# Annotated Walk-Through: A Two-Helix Minibinder Against CyaY

## The target and its site

The target is the iron donor protein CyaY from Alphaproteobacteria, a bacterial relative of frataxin, a family linked to iron-sulfur cluster assembly. The sequence used here may be one domain of it.

Target sequence: MNNFKEAANKTLNQIFDMVEKNYEFLEVDFEDENLKIEKDEKVFIVSVHNPTSQIWLSSPISGAHHFELINNTNDWIGTRDKNLNLIKVLEMELGSLK

The site lies mostly on β-strands. One part is apolar and aromatic, with V43, I45 and W56. Around it are polar residues (S47, H49, S58, S59, H65, H66) and charged ones: D29, E31 and E41 are acidic, K36 and R80 basic. P51 and T52 come from a helix, and P60 and G63 from loops.

The binder is a minibinder of 90 residues that meets the target with two helices.

Starting design: DDKKSDKIKVIRNLAEIVIDPLKELKEERDDDDDDDDDDDDDDDFEELVEDLFEWFDRIVDFILGDSDGDDDVEELANKVLEKILALAKA

Folding the sequences together gives this model.
């Protein structure tokens, strides 16, 4: 039994903290299981979608992604491209905005 | 050229997030020609459509932040919602 909702909220909180600590030049809002990360005109949306048990990412750089939790890990892996890890994608793309 | 496309690009990405799973689910159900008298399967699909409709509407509000939105952004959002409903009926 995995605990999707708890893991997803933990992951969004981790992303929020990472942005505030490491990317202070970005604006970040966290409401109702949705993160909005902005710089100028670029907007990232990270959303928990409970009915499909996925985290959804809208990136102005790489587009639309669905991520699923792997076997009681903290790893969120792209459903269309299993080489994509949610946290790694964000670190790479947000880092490119510095 | 980046100013006018930023929120429009986000809306397009959200549309792709929502439409792809709807298309896959609908094609698996309708293309099999395995229609029986059990209408409950169609109800599950319509419930997903309603959930995605509400999710999309909430995310658009989150992006716009309670401001009067750009007419182009709101028009695109409404077209996406119409496409979601059209997939449910096709």
């Amino acid at each position: 039994m995995n605990n999707f909702k708890e893991a997803a909220n933990k992951t969004l909180n981790q992303i929020f903290d990472m942005v505030e600590k490491n990317y202070e030049f970005l604006e970040v809002d966290f409401e109702d299981e949705n993160l909005k990360i902005e710089k100028d005109e670029k907007v990232f949306i990270v959303s928990v979608h409970n009915p499909t048990s996925q985290i959804w990412l809208s990136s102005p750089i790489s587009g639309a992604h669905h991520f699923e939790l792997i076997n009681n890990t903290n790893d969120w892996i792209g459903t269309r491209d299993k080489n994509l890890n949610l946290i790694k994608v964000l670190e790479m793309e947000l880092g490119s905005l510095k | 050229d980046d100013k006018k496309s930023d929120k429009i690009k986000v809306i397009r990405n959200l549309a792709e997030i929502v439409i792809d799973p709807l298309k896959e689910l609908k094609e698996e159900r309708d293309d099999d020609d395995d229609d029986d008298d059990d209408d409950d399967d169609d109800d599950d699909f319509e419930e997903l459509v309603e959930d995605l409709f509400e999710w999309f509407d909430r995310i658009v509000d989150f992006i716009l932040g309670d401001s009067d939105g750009d007419d182009d952004v709101e028009e695109l959002a409404n077209k996406v919602l119409e496409k979601i409903l059209a997939l449910a009926k096709a």

In helix 1, I17 packed on the target's W56, S58 and A64, N13 hydrogen-bonded to the backbone of S59, and D20 formed a salt bridge with R80. In helix 2, W55 packed on S47, H49 and W56, while F62 covered D29 through K36. All structures and binding outcomes described here were computed from modelled complexes, not measured. Each design is compared with the reference, meaning the best design so far.

## 1. P21N

It was through P21N, in helix 1, that the binder was modified, and its predicted affinity for the target fell. P21 had made only slight contact with the target's H66. N21 packed on T52 and W56 and hydrogen-bonded to Q54. Elsewhere, however, I17 lost its packing on S58, and D51 lost its hydrogen bond to H49. That lost bond may have outweighed the local gains. The starting design remained the reference.

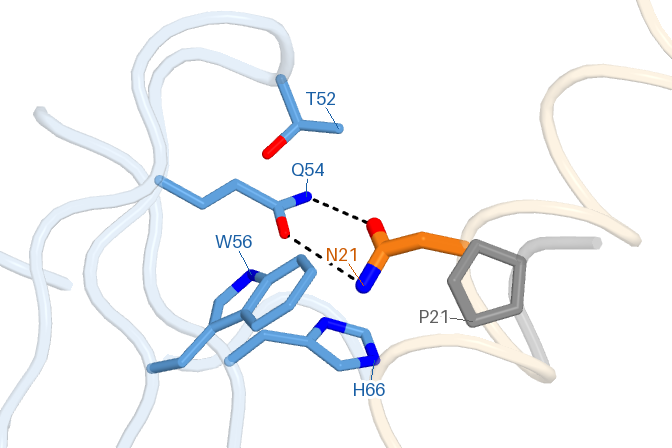
Close-up of P21N with the target's T52, Q54, W56 and H66; the old side chain is gray, the new one orange and the target's residues blue. In every panel, a dashed line is a polar contact in that particular model; the text counts only contacts that most of the models share.

## 2. D51Q/F62M/I63D

In this model, D51Q/F62M/I63D, all in helix 2, rendered the binder far less sticky toward the target, and no reliable placement was predicted. In the reference, D51 hydrogen-bonded to the target's H49, F62 packed across D29, E31, N34, L35 and K36, and I63 packed on I45. I63D may have hurt by putting a charge beside apolar I45, but the three mutations cannot be separated. The reference was unchanged.

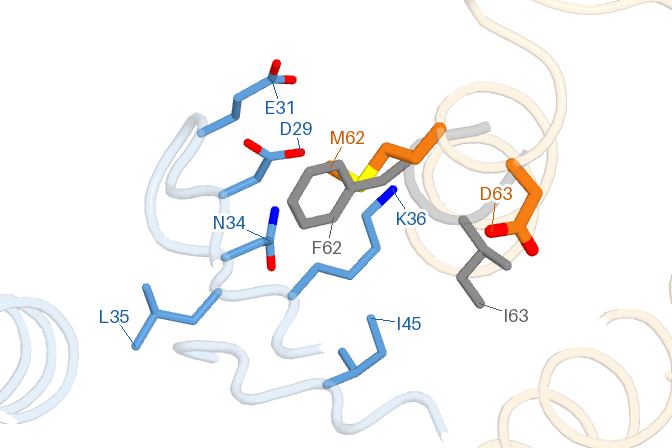
Close-up of F62M and I63D, with the variant laid onto the earlier design's pose, near the target's D29, E31, N34, L35, K36 and I45.

## 3. K4L

With K4L made in helix 1, binding to the target would probably be untouched, according to the prediction. Neither K4 nor L4 held a steady contact with the target. Swapping a charged side chain for an apolar one therefore had little at the interface to act on, which plausibly explains the result. The reference stayed as it was.

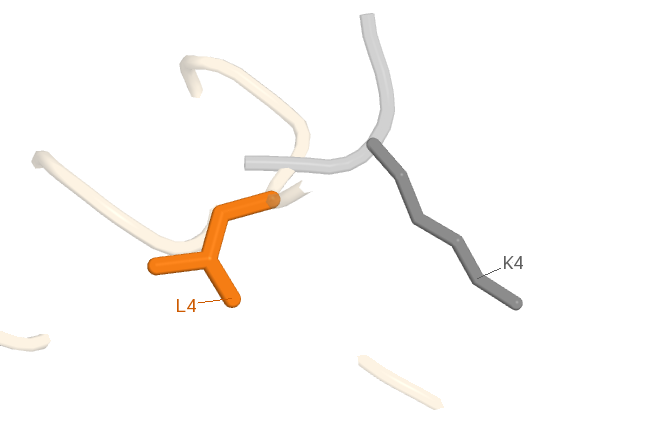
Close-up of K4L, with the old binder laid onto the new pose; no target residue is close enough to be drawn.

## 4. L14E/L52A/F62A

Computed for L14E/L52A/F62A: much weaker binding to the target, with no dependable pose. L14, in helix 1, had only grazed the target's S58. The two helix 2 residues did more: L52 packed on H49 and W56, and F62 covered D29 through K36 while its backbone hydrogen-bonded to K36. Alanine is far smaller than leucine or phenylalanine, so lost apolar surface is a likely contributor, though no single mutation can be blamed. The reference held.

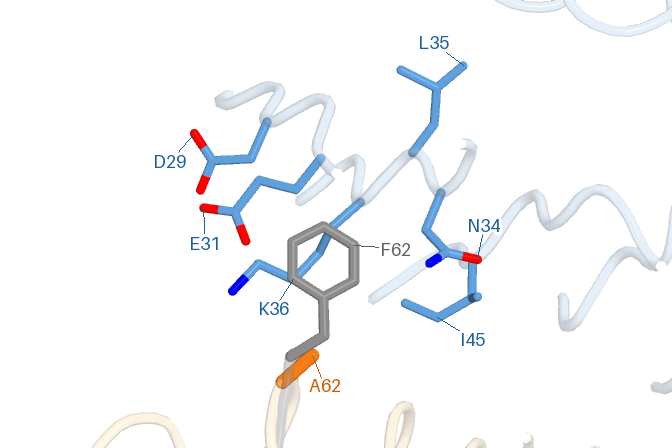
Close-up of F62A, with the variant laid onto the earlier design's pose, near the target's D29, E31, N34, L35, K36 and I45.

## 5. D6Y/I59K/F62I

Against the reference, D6Y/I59K/F62I was likely to lose on binding by a wide margin, and the model gave no trustworthy pose. D6, in helix 1, had packed on the target's E41. In helix 2, I59 had packed on N34 and I45, and F62 on its usual stretch from D29 to K36. I59K brought a positive charge to a position that had met apolar I45, which may have contributed, but the mutations came together. The reference did not change.

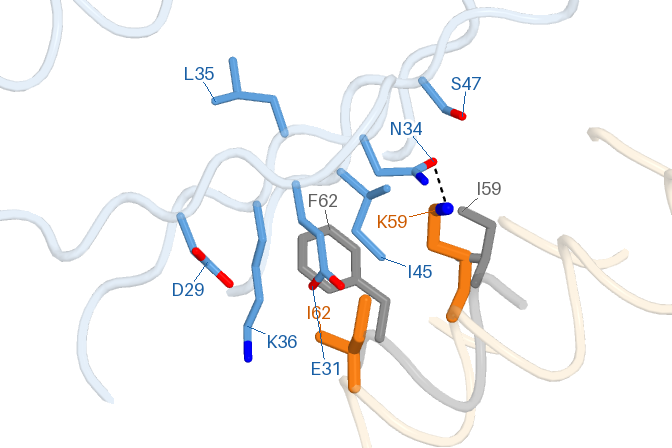
Close-up of F62I and I59K with the target's D29, E31, N34, L35, K36, I45 and S47.

## 6. K9L/N13Q/D51Q

The effect of K9L/N13Q/D51Q on target engagement was a predicted reduction relative to the reference. In helix 1, K9 had packed on the target's P60, but L9 found no steady partner. Q13 kept the hydrogen bond to the backbone of S59 and added one to S58, but lost the packing on G63. In helix 2, Q51 still packed on P51 but no longer hydrogen-bonded to H49. Losing the acid at 51, and that bond with it, may be part of the cost. The reference carried on.

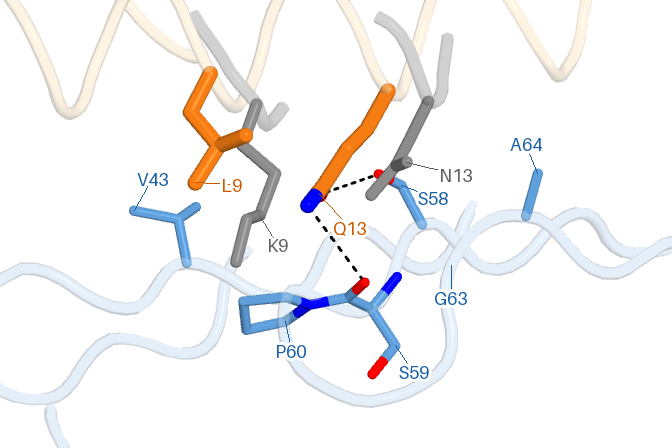
Close-up of N13Q and K9L with the target's V43, S58, S59, P60, G63 and A64.

## 7. D6A/I17L/I59M

It was through D6A/I17L/I59M that the binder was modified next, and its predicted affinity for the target rose. In helix 1, A6 still packed on the target's E41, while L17 kept W56, A64 and its backbone hydrogen bond to H66, gained packing on H65 and H66, and gave up S58. In helix 2, M59 still packed on N34 and I45. Removing D6's negative charge beside acidic E41 may have helped, though the three mutations share the credit. This design became the reference.

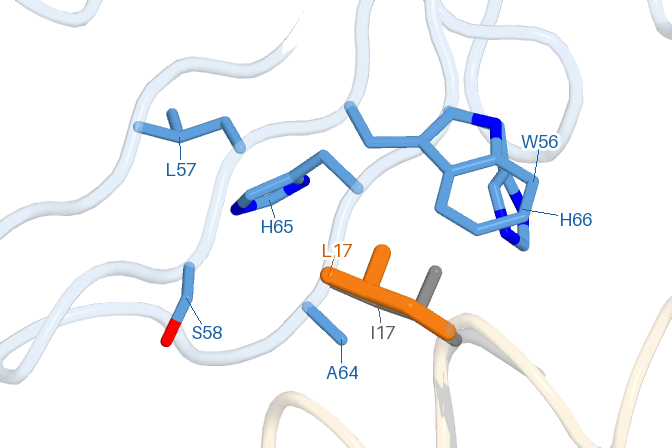
Close-up of I17L with the target's W56, L57, S58, A64, H65 and H66.

## 8. N13S/L17Y/D51S

In this model, N13S/L17Y/D51S rendered the binder far less sticky toward the target, with no reliable pose. In helix 1, N13 had hydrogen-bonded to the target's S58 and to the backbone of S59, and L17 had packed on W56, A64, H65 and H66. In helix 2, D51 had hydrogen-bonded to H49. Serine is shorter than asparagine or aspartate and may not have reached the same partners, but L17Y changed a central contact too. The reference was kept.

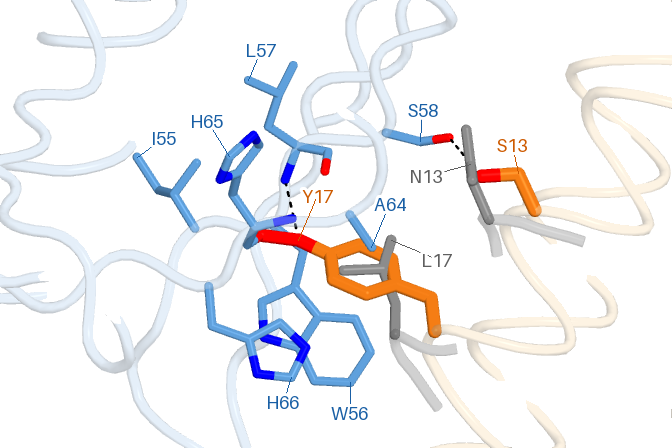
Close-up of L17Y and N13S with the target's I55, W56, L57, S58, A64, H65 and H66.

## 9. L17D/L52F/I63T

With L17D/L52F/I63T made, binding to the target would probably be badly compromised. Many contacts nonetheless survived. In helix 1, D17 still packed on the target's W56 and A64, kept the backbone hydrogen bond to H66 and added another to H66, but lost its packing on H65. In helix 2, F52 kept H49 and W56 and gained the target's T52, and T63 stayed on I45. One plausible cause is the charge of D17 against aromatic W56, though the other mutations may have contributed. The reference stood.

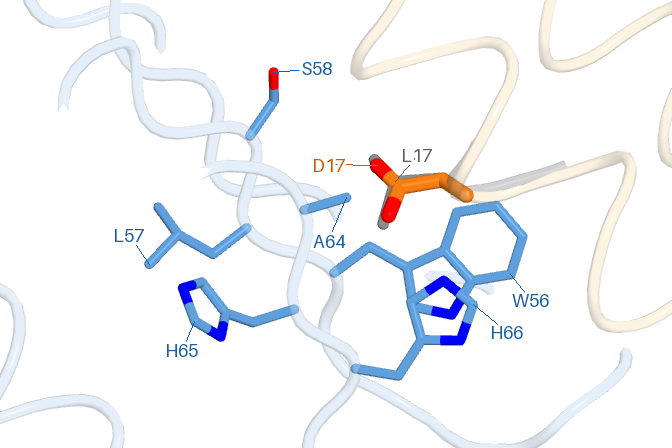
Close-up of L17D with the target's W56, L57, S58, A64, H65 and H66.

## 10. E16N/L48D/D51E

Computed for E16N/L48D/D51E: essentially unaltered binding to the target. In helix 1, N16 lost E16's salt bridge with the target's R80 and most of its contact with A64. In helix 2, D48 lost L48's slight touch on H49 and T52, while E51 kept the hydrogen bond to H49 and packed on H49 as well as P51. Keeping an acid at 51 may have helped offset the losses, but the combination cannot show this. The reference was retained.

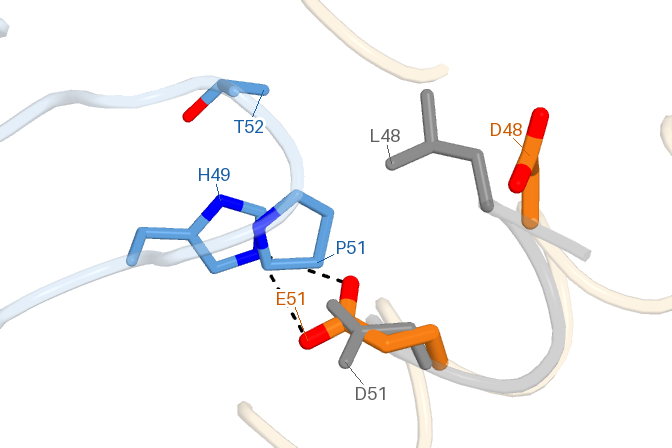
Close-up of D51E and L48D with the target's H49, P51 and T52.

## 11. I63A

Against the reference, I63A, in helix 2, was likely to win on binding. A63 still packed on the target's I45 despite its smaller size. Elsewhere L17 regained S58, while V10 lost its packing on V43 and N13 its hydrogen bond to S58. D2 also no longer sat near E41, whose charge it shares. A small apolar side chain may simply suit this spot beside I45 better. As the only mutation, I63A earned the predicted gain itself, and this design became the reference.

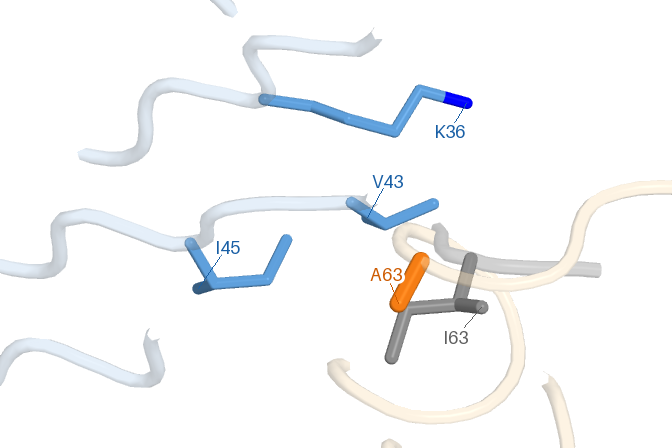
Close-up of I63A with the target's K36, V43 and I45.

## 12. A63K

The effect of A63K on target engagement was a predicted reduction relative to the reference. K63 still packed on the target's I45 and now on K36 too. Its neighbor F62 lost both its packing on L35 and its backbone hydrogen bond to K36, and L17 lost S58, although N13 regained its hydrogen bond to S58. Two lysines side by side carry like charges, which probably disfavored the arrangement. The reference remained in place.

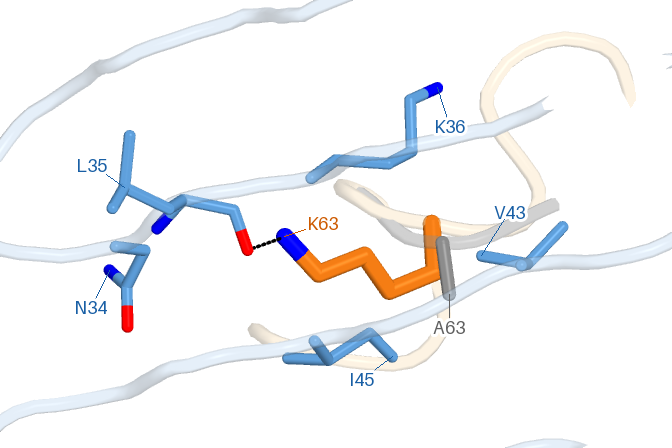
Close-up of A63K with the target's N34, L35, K36, V43 and I45.

## 13. K3Y/E16W/W55S

It was through K3Y/E16W/W55S that the binder was modified here, and its predicted affinity for the target fell sharply, with no dependable pose. In helix 1, K3 had packed on the target's E41, and E16 had packed on A64 and paired with R80. In helix 2, W55 had hydrogen-bonded to S47 and packed on S47, H49 and W56. Serine cannot replace tryptophan's broad aromatic surface, a likely factor, though not an isolated one. The reference was unaffected.

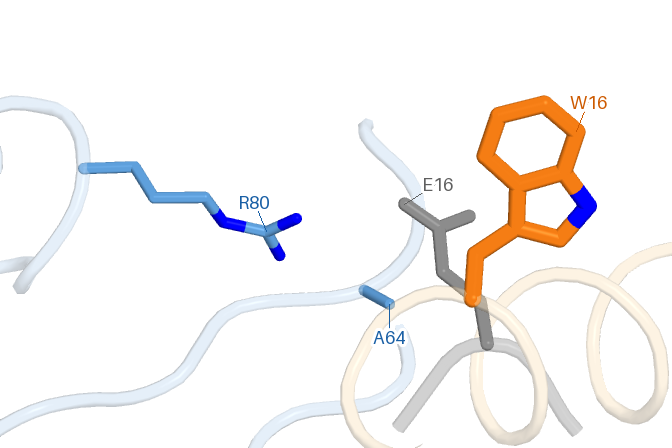
Close-up of E16W, with the variant laid onto the earlier design's pose, near the target's A64 and R80.

## 14. F62Y

In this model, F62Y, in helix 2, rendered the binder no more or less sticky toward the target. Y62 kept the packing on the target's E31, N34, L35, K36 and I45, and the backbone hydrogen bond to K36. It also added hydrogen bonds to D29 and to the backbone of D29, N34 and K36. Tyrosine preserves the aromatic ring, which may be why nothing was lost, yet the added polar contacts brought no predicted gain. The reference kept F62.

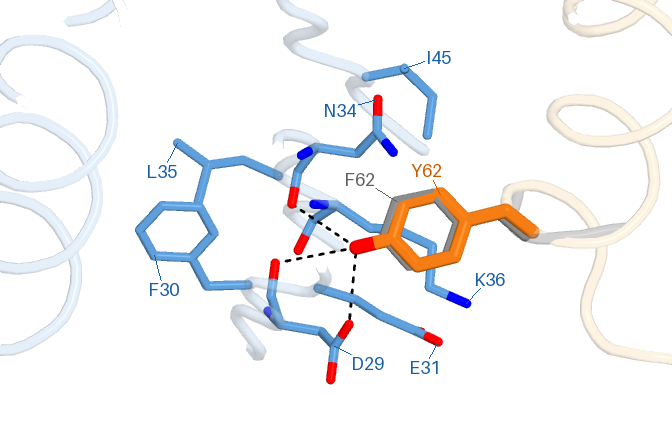
Close-up of F62Y with the target's D29, F30, E31, N34, L35, K36 and I45.

## 15. P21N

With P21N made in helix 1 of the current reference, binding to the target would probably be improved. This was the mutation of the first design, now placed alongside A6, L17, M59 and A63. Both P21 and N21 packed on the target's W56, while L17 lost its packing on H66 and L52 its packing on H49. These contacts do not explain the gain, nor why the same mutation fared differently in the two backgrounds. This design became the reference.

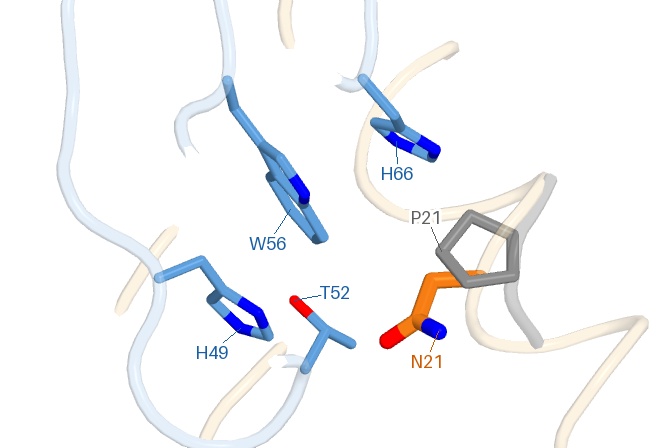
Close-up of P21N with the target's H49, T52, W56 and H66.

## 16. V10I/N13E/V18Y

Computed for V10I/N13E/V18Y, all in helix 1: far weaker binding to the target. I10 packed on the target's V43, which V10 had only brushed. E13, however, lost N13's hydrogen bond to the backbone of S59 and its packing on G63, leaving only faint contacts. Y18 had no steady partner, and D51 lost its hydrogen bond to H49. Replacing a neutral amide with a charge at 13 may have been costly, but the mutations were not tested apart. The reference was not replaced.

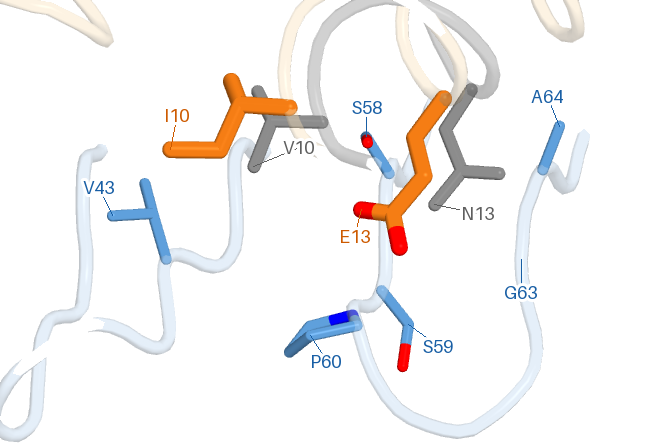
Close-up of N13E and V10I with the target's V43, S58, S59, P60, G63 and A64.

## The final design

The best design overall was the one from the fifteenth step, carrying D6A/I17L/P21N/I59M/I63A. It was predicted to bind far better than the starting design.

Final design: DDKKSAKIKVIRNLAELVIDNLKELKEERDDDDDDDDDDDDDDDFEELVEDLFEWFDRMVDFALGDSDGDDDVEELANKVLEKILALAKA

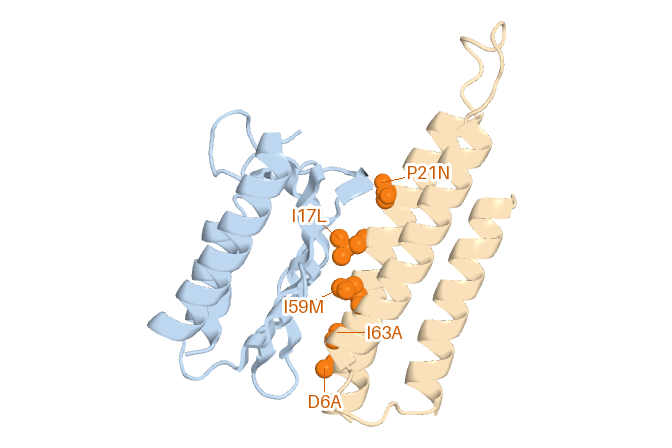
The whole final complex, with the target pale blue, the binder pale orange, and the side chains that differ from the start shown as orange spheres.

## What this target wants from a binder

The predictions favor an apolar core with well-placed polar contacts around it. In helix 1, position 17 sits against the target's W56 and A64 and favors an aliphatic side chain: leucine was in the improved designs, while tyrosine and aspartate appeared only in much weaker ones. Position 13 favors asparagine, which reaches the backbone of S59; designs with glutamine, serine or glutamate there all fared worse, always with other mutations present. Near E41, alanine at 6 looks preferable to an acid, though it was tested only in company.

In helix 2, position 62 favors an aromatic ring, with phenylalanine and tyrosine predicted equal. W55 and L52 appear worth keeping, on less certain evidence. Position 51 favors an acid that can hydrogen-bond to H49. Position 63 favors small, apolar alanine beside I45; lysine was clearly worse there on its own.

The main things to avoid are charges against I45 or W56, and trimming the large side chains that cover the strands. Position 21 calls for caution: asparagine helped only in the later background, so it is worth retesting whenever its surroundings change.